The target was a response regulator transcription factor from Micrococcales.

Target sequence (residues cited without a prefix): MTRLLLADQADPAVRPSAWELTPRERDVLVCLRSSLTTEEIAASMFLSINTIKTHIRAIYRKLGVSGRREAVRSGVERGLV

Starting antibody Fv (heavy and light chains cited as H: and L:, each numbered sequentially): VH: QVQLVQSGAEVKKPGSSVKVSCKASGGTFRIFLTSWVRQAPGQGLEWMGWINPIIGKTNYAQKFQGRVIITADESSNTAYMELNSLKSEDTAVYYCAKTTYASGSSSDNMVKPFLGIWGQGTMVTVSS VL: DIVLTQTPLSLPVSLGDQASISCRSSQSVEDPDYETLLHWYLQKPGQSPKLLIYKGDNRESGVPDRFSGSGSGTDFTLKISRVEAEDLGVYFCSQLQGRGIITFGAGTKLELK

Predicted structure:
């Protein structure tokens, strides 16, 4: 079975709507609200920095934002965090 | 330097519970993953679980699933481990340990989660 | 689950000897996003464990350069080029598994002959 990346990657037939965060992406967004750096987020979730960056990029795309402050603000406004 | 100071030794009867605290003090150490590890007399190290207080998640070793509860209080910079339904084989020194990483070398995108800082240990004796 | 097998379990030495401790993982601990998740700890008598080597071959701050780690995949080695009295104690390897599970080897006691 595919490892820890199962959630991102989920079967396309089971995918949430195009604009919904996956559970892993929501956890990353919660971490983005904290004062943690990307490296600290990766360490706290036992994932590589590159994997976290991939999730961050997906979060920005799904929320229509281009930066961390905007992502957190949008997440709060939408009740995601 | 950052230190982890644990609560004092405890003597417990079988069937009871124990709750050990672990307070981080000194410096600007950021709260991270807190693990609990125990060591029975003359034995090796046995990981019990960890807590990620930022996302509110815990992970317990299968052996302790259902008996261990790990919590954290970020305002007091303290983690707790509660072990229920104690048995004589639970007699051990219980350590807390925090995950650390090298801040300077972390710029190379390496993830370095390891148990870098350990508490002094708490002896828990379970006897009739 | 992953098992770490340390050999030897007891290593009698004389001061000044070279010492070598092996840790073998039942599965590879390397991940494309992580280099190595194997670490070494020393527990001196009456003390809590302390980190020596992280990620296979990186010495923790304050660890003398007579300590070195090597290996990859499933086979890892900790070497001490010249054993000193302060090096005596029990050495544990440890690794982080998937889902954040942490395991330890059984330990290798470095002791005087």
């Amino acid at each position: 079975m595919t490892r820890l990346l199962l959630a991102d990657q989920a079967d396309p037939a089971v995918r949430p709507s195009a604009w919904e965060l996956t559970p892993r992406e929501r956890d990353v967004l919660v971490c983005l609200r904290s004062s943690l750096t990307t490296e600290e987020i990766a360490a706290s979730m036992f994932l590589s920095i590159n994997t976290i960056k991939t999730h961050i990029r997906a979060i920005y795309r799904k929320l229509g934002v281009s930066g961390r402050r905007e992502a957190v603000r949008s997440g709060v406004e939408r009740g995601l965090v | 330097q950052v230190q982890l100071v644990q609560s004092g030794a405890e003597v417990k009867k079988p069937g009871s519970s124990v709750k050990v605290s672990c307070k981080a003090s000194g410096g600007t150490f950021r709260i991270f993953l807190t693990s609990w590890v125990r060591q029975a007399p003359g034995q090796g190290l046995e990981w019990m679980g960890w807590i990620n207080p930022i996302i509110g998640k815990t992970n317990y070793a299968q052996k302790f699933q259902g008996r261990v509860i790990i919590t954290a209080d970020e305002s007091s910079n303290t983690a707790y481990m509660e072990l229920n339904s104690l048995k004589s084989e639970d007699t051990a020194v219980y350590y807390c340990a925090k995950t650390t990483y090298a801040s300077g070398s972390s710029s190379d995108n390496m993830v370095k989660p390891f148990l870098g800082i350990w508490g002094q240990g708490t002896m828990v004796t379970v006897s009739s | 689950d992953i098992v770490l097998t340390q050999t030897p379990l007891s290593l009698p030495v004389s001061l000044g000897d070279q010492a070598s401790i092996s840790c073998r993982s039942s599965q590879s601990v390397e991940d494309p996003d992580y280099e190595t998740l194997l670490h070494w700890y020393l527990q001196k008598p009456g003390q809590s464990p302390k980190l020596l080597i992280y990620k296979g071959d990186n010495r923790e701050s304050g660890v003398p350069d007579r300590f070195s780690g090597s290996g990859s995949g499933t086979d890892f080695t900790l070497k001490i080029s010249r054993v000193e009295a302060e090096d005596l104690g029990v050495y544990f390897c440890s690794q982080l598994q998937g889902r954040g599970i942490i395991t330890f080897g059984a330990g290798t006691k470095l002791e005087l002959k």

All structures and outcomes here came from computational prediction, and none was confirmed by experiment.

The first design put alanine in place of H:Arg30 and tyrosine in place of H:Leu33, both in CDR-H1. It was a poorer predicted binder than the starting antibody, which remained the baseline. The arginine had formed a salt bridge with Glu40 and a hydrogen bond to the Ser35 backbone, while the leucine had rested against Ser44 and Phe46. The variant could not be placed reliably, so lost charge pairing and added bulk were only possible explanations.

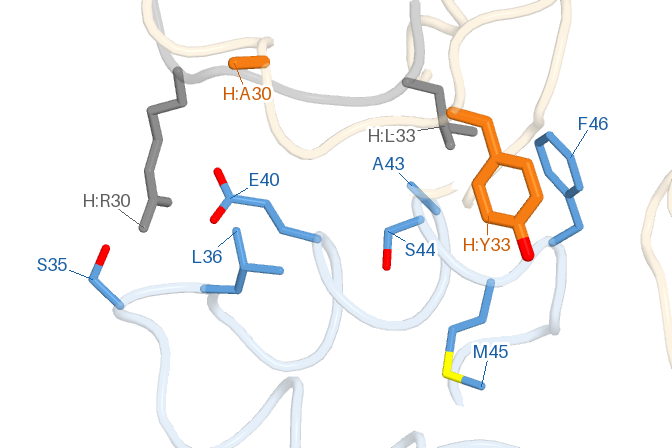
Alanine in place of H:Arg30 and tyrosine in place of H:Leu33 near Ser35, Glu40, Ser44 and Phe46, with old side chains gray, new ones orange and target residues blue. Here and below, any dashes link polar atoms that lie close in one sampled model; the text counts only contacts that most of the models share.

Lysine in place of L:Arg99, in CDR-L3, was predicted to be tolerated but brought no gain, and the baseline stood. Neither positively charged side chain made steady contact with the target. Elsewhere, L:Glu35 gained a backbone hydrogen bond with Phe46, and H:Tyr101 lost its hydrogen bond to Glu40.

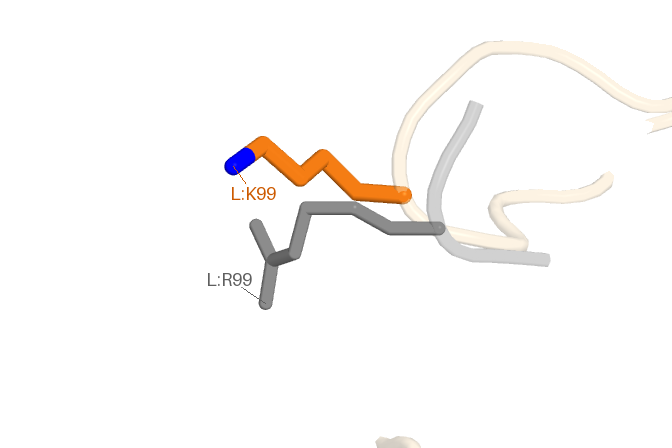
Lysine in place of L:Arg99, with the old binder laid onto the new pose and no target residue close enough to draw.

Threonine in place of H:Asn52 and glycine in place of H:Lys57, both in CDR-H2, were together predicted to be severely damaging and were discarded. The asparagine had hydrogen-bonded to the Ser44 backbone, and the lysine had formed a salt bridge with Asp27. No dependable complex emerged, suggesting that at least one of these residues helped position the loop.

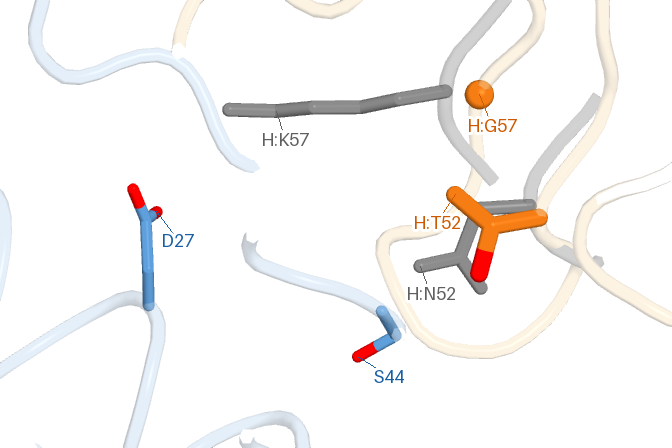
Threonine in place of H:Asn52 and glycine in place of H:Lys57, beside Asp27 and Ser44.

The next design combined leucine in place of H:Ile54, threonine in place of H:Asn109 and glycine in place of L:Tyr34. It was a better predicted binder and became the baseline. In CDR-H2, leucine preserved the nonpolar packing against Cys31 and Leu36 and also reached Ser34. In CDR-H3, threonine grazed Ser48 and Ile49, where asparagine had made no lasting contact. In CDR-L1, glycine gave up the tyrosine's hydrogen bond to the Phe46 backbone and its packing along Phe46, Leu47 and Ser48.

Other CDR-H3 contacts shifted too. H:Ser107 gained a backbone hydrogen bond with Ile49, H:Ser103 bonded to Glu39, and H:Tyr101 met Glu39 while losing its hydrogen bond to Glu40. This closer engagement may have outweighed the losses, though no single edit could be credited.

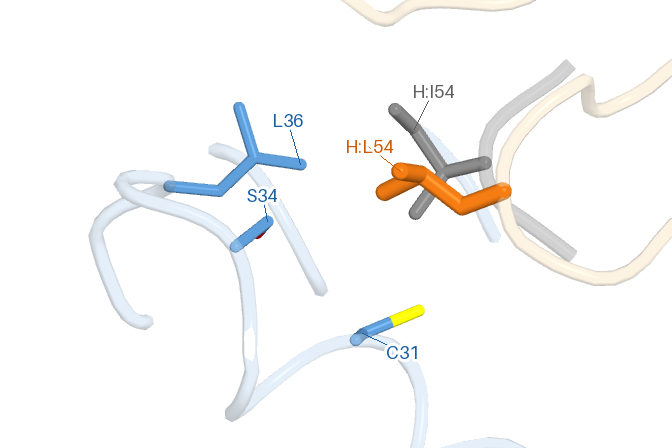
Leucine in place of H:Ile54, with Cys31, Ser34 and Leu36.

Phenylalanine in place of H:Leu33, glutamine in place of H:Leu54 and threonine in place of H:Ser107 gave a poorer predicted binder, which was set aside. Phenylalanine still lay against Ser44 and Phe46, and threonine kept the serine's contacts with Ile49 and Asn50 while adding a hydrogen bond to the latter. Glutamine retained Leu36 but lost Cys31 and Ser34, making a polar amide on this largely nonpolar patch a plausible cause.

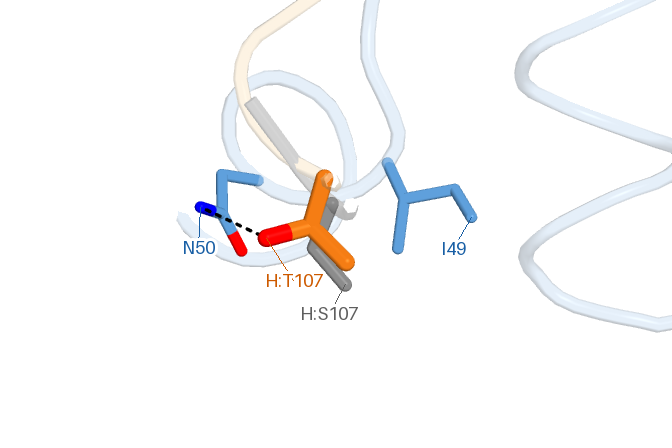
Threonine in place of H:Ser107, beside Ile49 and Asn50.

Pairing asparagine in place of H:Ser103 with tyrosine in place of L:Leu96 was predicted to be damaging, so neither was kept. Asparagine lost the serine's hydrogen bond to Glu39. In CDR-L3, tyrosine met Phe46 as leucine had, and elsewhere H:Phe32 gained contact with Leu36. Either the edit near Glu39 or the larger ring beside Phe46 could have been responsible.

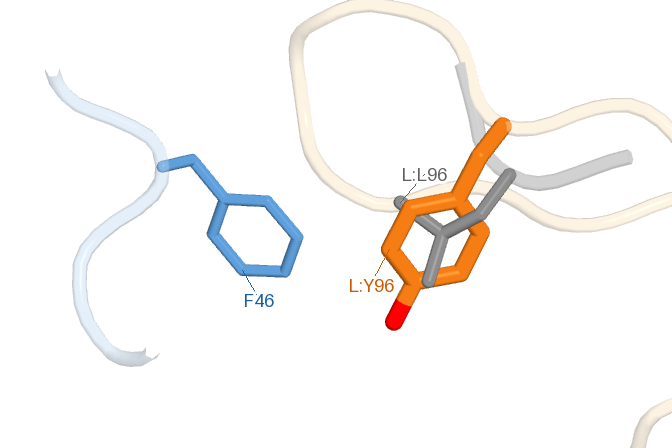
Tyrosine in place of L:Leu96, next to Phe46.

With leucine in place of H:Phe32 and serine in place of H:Asp108, predicted binding was essentially unchanged, and the baseline was retained. Leucine in CDR-H1 kept the contact with Glu40 and added Ser44. Serine in CDR-H3 only brushed Ser48 and Asn50, whereas aspartate had hydrogen-bonded to Asn50. The bond from H:Ser103 to Glu39 also disappeared, so these bonds were apparently dispensable or offset by the new packing.

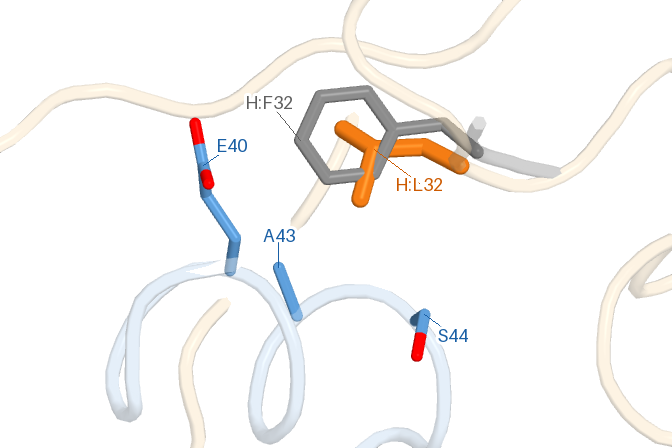
Leucine in place of H:Phe32, near Glu40, Ala43 and Ser44.

Threonine in place of H:Trp50 and glycine in place of H:Asn52 produced a far poorer predicted binder, which was dropped. These CDR-H2 edits removed the broad indole ring that had lain against Phe46 and the amide that had bonded to the Ser44 backbone. The smaller residues probably could not supply that support, although the variant's placement was too uncertain to tell.

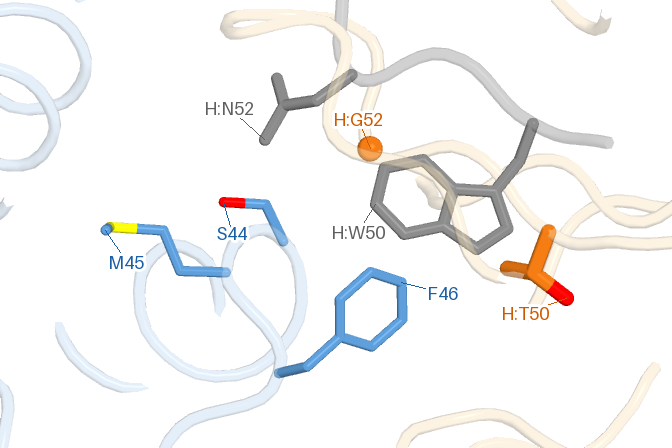
Threonine in place of H:Trp50 and glycine in place of H:Asn52, with Ser44, Met45 and Phe46.

Asparagine in place of H:Gly104 was predicted to be neutral and was not adopted. Neither residue engaged the target steadily, so this CDR-H3 position seemed to have room for a side chain without offering it a partner.

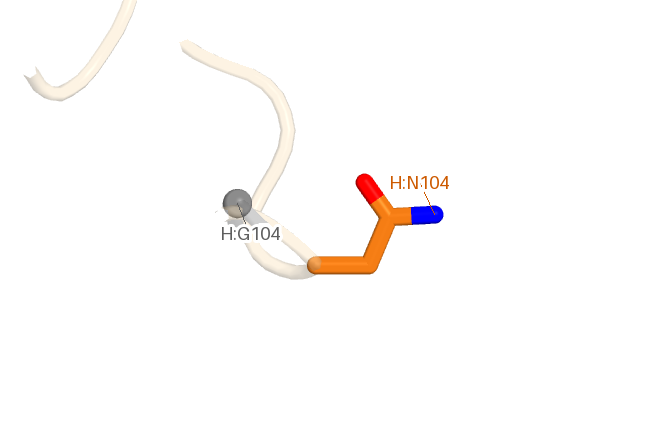
Asparagine in place of H:Gly104, with no target residue near enough to show.

Another CDR-H3 design, with asparagine in place of H:Tyr101 and tyrosine in place of H:Ser103, was predicted to be highly damaging and went no further. The original tyrosine had spanned Glu39, Glu40 and Ala43 on a target helix, and the serine had bonded to Glu39. The complex could no longer be modelled with confidence. An aromatic ring farther along the loop apparently did not substitute for the one removed.

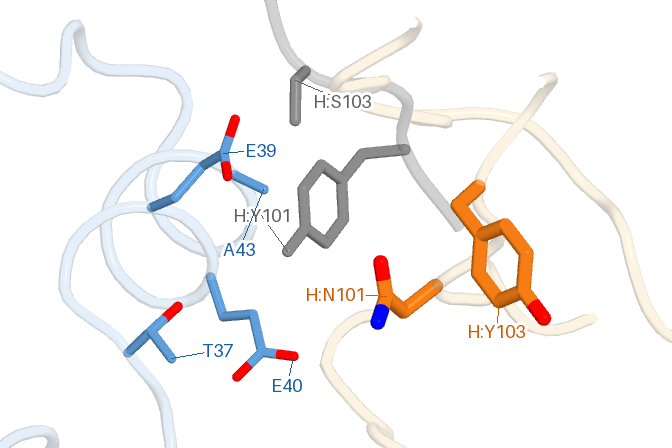
Asparagine in place of H:Tyr101 and tyrosine in place of H:Ser103, laid onto the earlier pose near Thr37, Glu39, Glu40 and Ala43.

Methionine in place of H:Trp50, valine in place of H:Ser107 and leucine in place of H:Thr109 made a much poorer predicted binder, leaving the baseline intact. Tryptophan had packed against Phe46, serine had paired its backbone with Ile49 and Asn50, and threonine had lightly touched Ser48 and Ile49. Without a reliable pose the cause stayed unresolved, but a second steep decline on removing H:Trp50 suggested that its ring mattered.

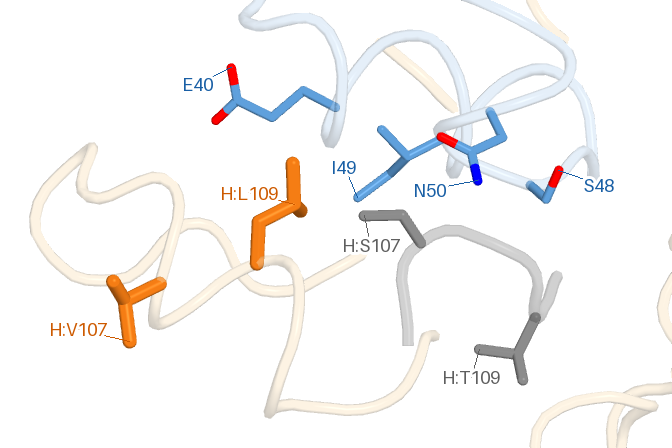
Valine in place of H:Ser107 and leucine in place of H:Thr109, laid onto the earlier pose near Glu40, Ser48, Ile49 and Asn50.

The following design carried tyrosine in place of H:Leu54, glutamate in place of H:Asp108 and isoleucine in place of H:Thr109. It was predicted to be strongly damaging and was rejected. Tyrosine kept Ser34 and Leu36 but lost Cys31, glutamate lost the hydrogen bond to Asn50, and isoleucine grazed only Ile49. H:Ser107 also lost its backbone bond and packing with Ile49, and H:Met110 parted from Phe46. The larger side chains may have displaced CDR-H3.

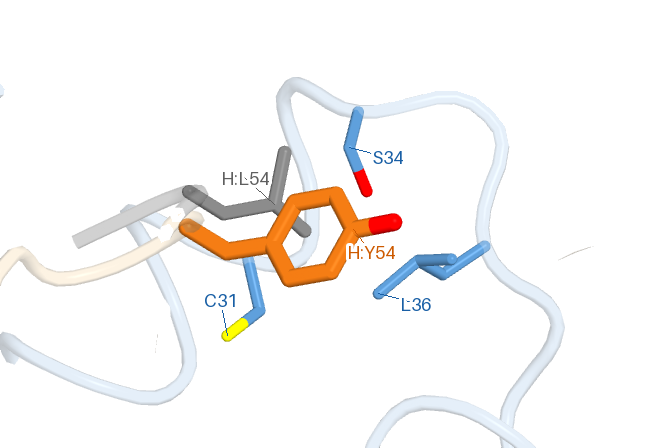
Tyrosine in place of H:Leu54 near Cys31, Ser34 and Leu36, with the old binder laid onto the new pose.

Lysine in place of H:Phe32, together with proline in place of H:Met110, was predicted to be advantageous, and both entered the baseline. Where phenylalanine had simply rested against Glu40, lysine formed a salt bridge with it. Proline kept the methionine's contact with Leu47 but not with Phe46. Charge pairing, a stiffer CDR-H3 or both could have explained the gain.

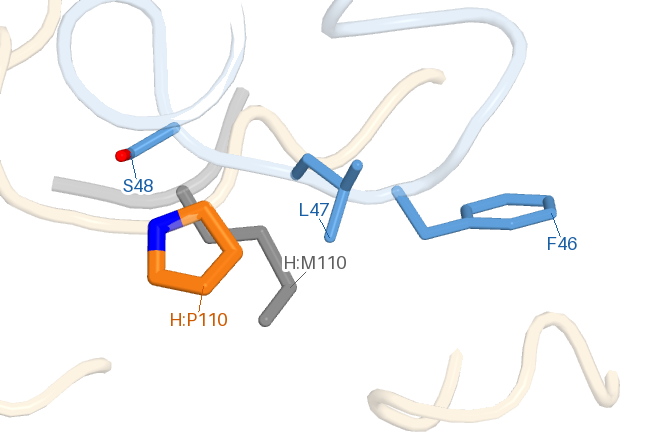
Proline in place of H:Met110, with Phe46, Leu47 and Ser48.

Histidine in place of H:Pro113, in CDR-H3, was predicted to be tolerated without benefit, so proline stayed. Histidine maintained contact with Phe46 and added packing against Ala43 and a hydrogen bond to its backbone. H:Pro110 meanwhile lost Leu47, perhaps cancelling the gain.

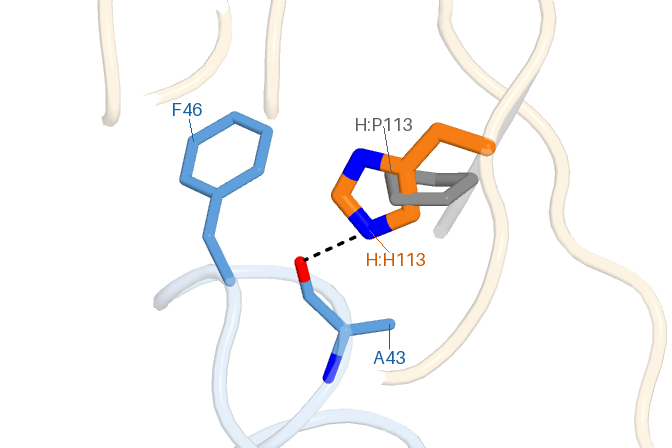
Histidine in place of H:Pro113, beside Ala43 and Phe46.

Histidine in place of H:Tyr101 and proline in place of H:Ser107 yielded a better predicted binder, which became the baseline. The smaller histidine ring still covered Glu39, Glu40 and Ala43. Proline lost the serine's packing against Ile49 but preserved backbone hydrogen bonding with Ile49 and Asn50, and the H:Gly104 backbone gained a bond to Glu39. Proline may have steadied a suitable loop shape, but its contribution could not be separated from that of histidine.

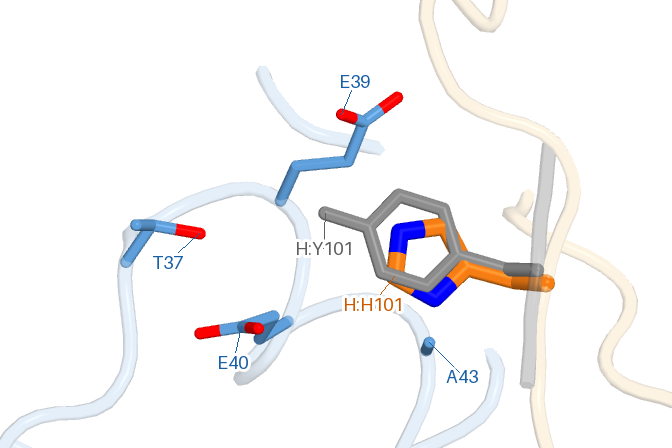
Histidine in place of H:Tyr101, near Thr37, Glu39, Glu40 and Ala43.

Isoleucine in place of H:Leu33 with arginine in place of H:Asp108 was predicted to be damaging, and the baseline held. Isoleucine preserved the packing against Ser44 and Phe46, but arginine lost the aspartate's bond to Asn50 and found no steady partner. H:Leu54 also lost Leu36, and H:Gly104 its bond to Glu39. The long, oppositely charged arginine or the differently branched isoleucine may have disturbed the wider fit.

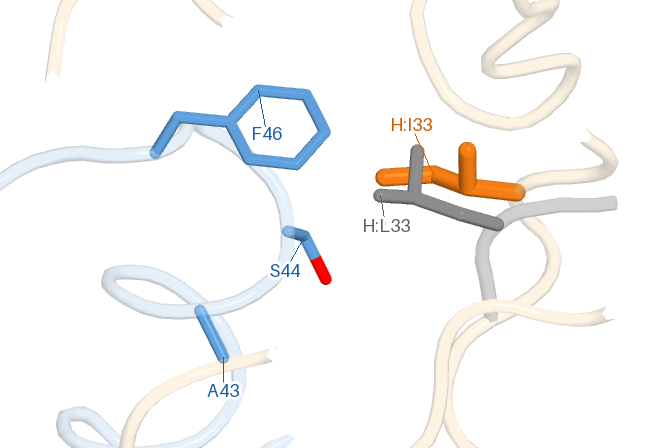
Isoleucine in place of H:Leu33, with Ala43, Ser44 and Phe46.

Asparagine in place of H:Ile31, in CDR-H1, was predicted to be advantageous and was carried forward. Both residues packed against Leu36, so although the gain belonged to this edit alone, the contacts did not explain it.

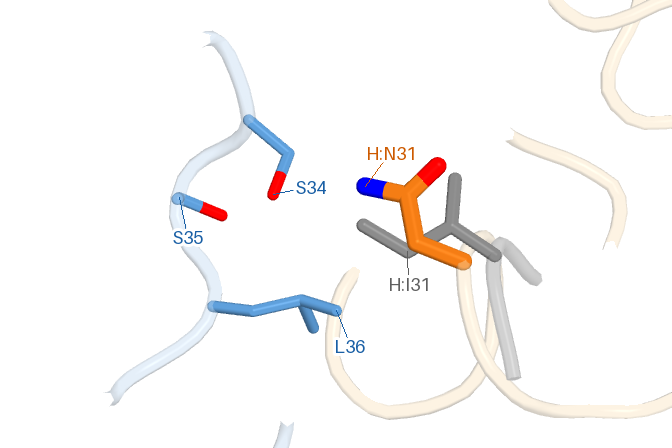
Asparagine in place of H:Ile31, near Ser34, Ser35 and Leu36.

That design was the best overall, a far better predicted binder than the starting antibody, with a confidently modelled interface.

Its sequence was: VH: QVQLVQSGAEVKKPGSSVKVSCKASGGTFRNKLTSWVRQAPGQGLEWMGWINPLIGKTNYAQKFQGRVIITADESSNTAYMELNSLKSEDTAVYYCAKTTHASGSSPDTPVKPFLGIWGQGTMVTVSS VL: DIVLTQTPLSLPVSLGDQASISCRSSQSVEDPDGETLLHWYLQKPGQSPKLLIYKGDNRESGVPDRFSGSGSGTDFTLKISRVEAEDLGVYFCSQLQGRGIITFGAGTKLELK

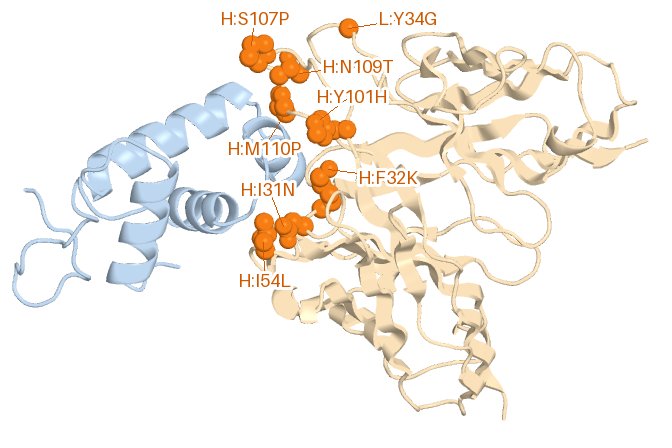
The final complex, with the target pale blue, the binder pale orange and side chains that differ from the start shown as orange spheres.

Against this target, the predictions favored an interface carried mainly by the heavy chain. Nonpolar side chains surrounded Phe46: the aromatic H:Trp50, along with H:Leu33, H:Pro113 and L:Leu96. Aliphatic H:Leu54 covered Cys31, Ser34 and Leu36, with H:Ile55 against Asp27 and Val30, while polar H:Asn31 was preferred to isoleucine beside Leu36. The acidic helix appeared to suit a positive charge, H:Lys32, at Glu40 and a flat ring, H:His101, across Glu39 and Glu40. Compact CDR-H3 residues followed the stretch from Leu47 to Asn50, where H:Pro107 and H:Val111 supplied backbone hydrogen bonds, H:Pro110 added packing and H:Asp108 bonded to Asn50.

The predictions disfavored designs that removed the ring at H:50 or H:101, replaced H:Leu33, put glutamine or tyrosine at H:54, or enlarged H:Ser103, H:Asp108 or L:Leu96. They also favored retaining H:Arg30, H:Asn52 and H:Lys57, although these were not among the final contacts. Each of these cautions came from combined edits and so applied more firmly to the combination than to any one residue.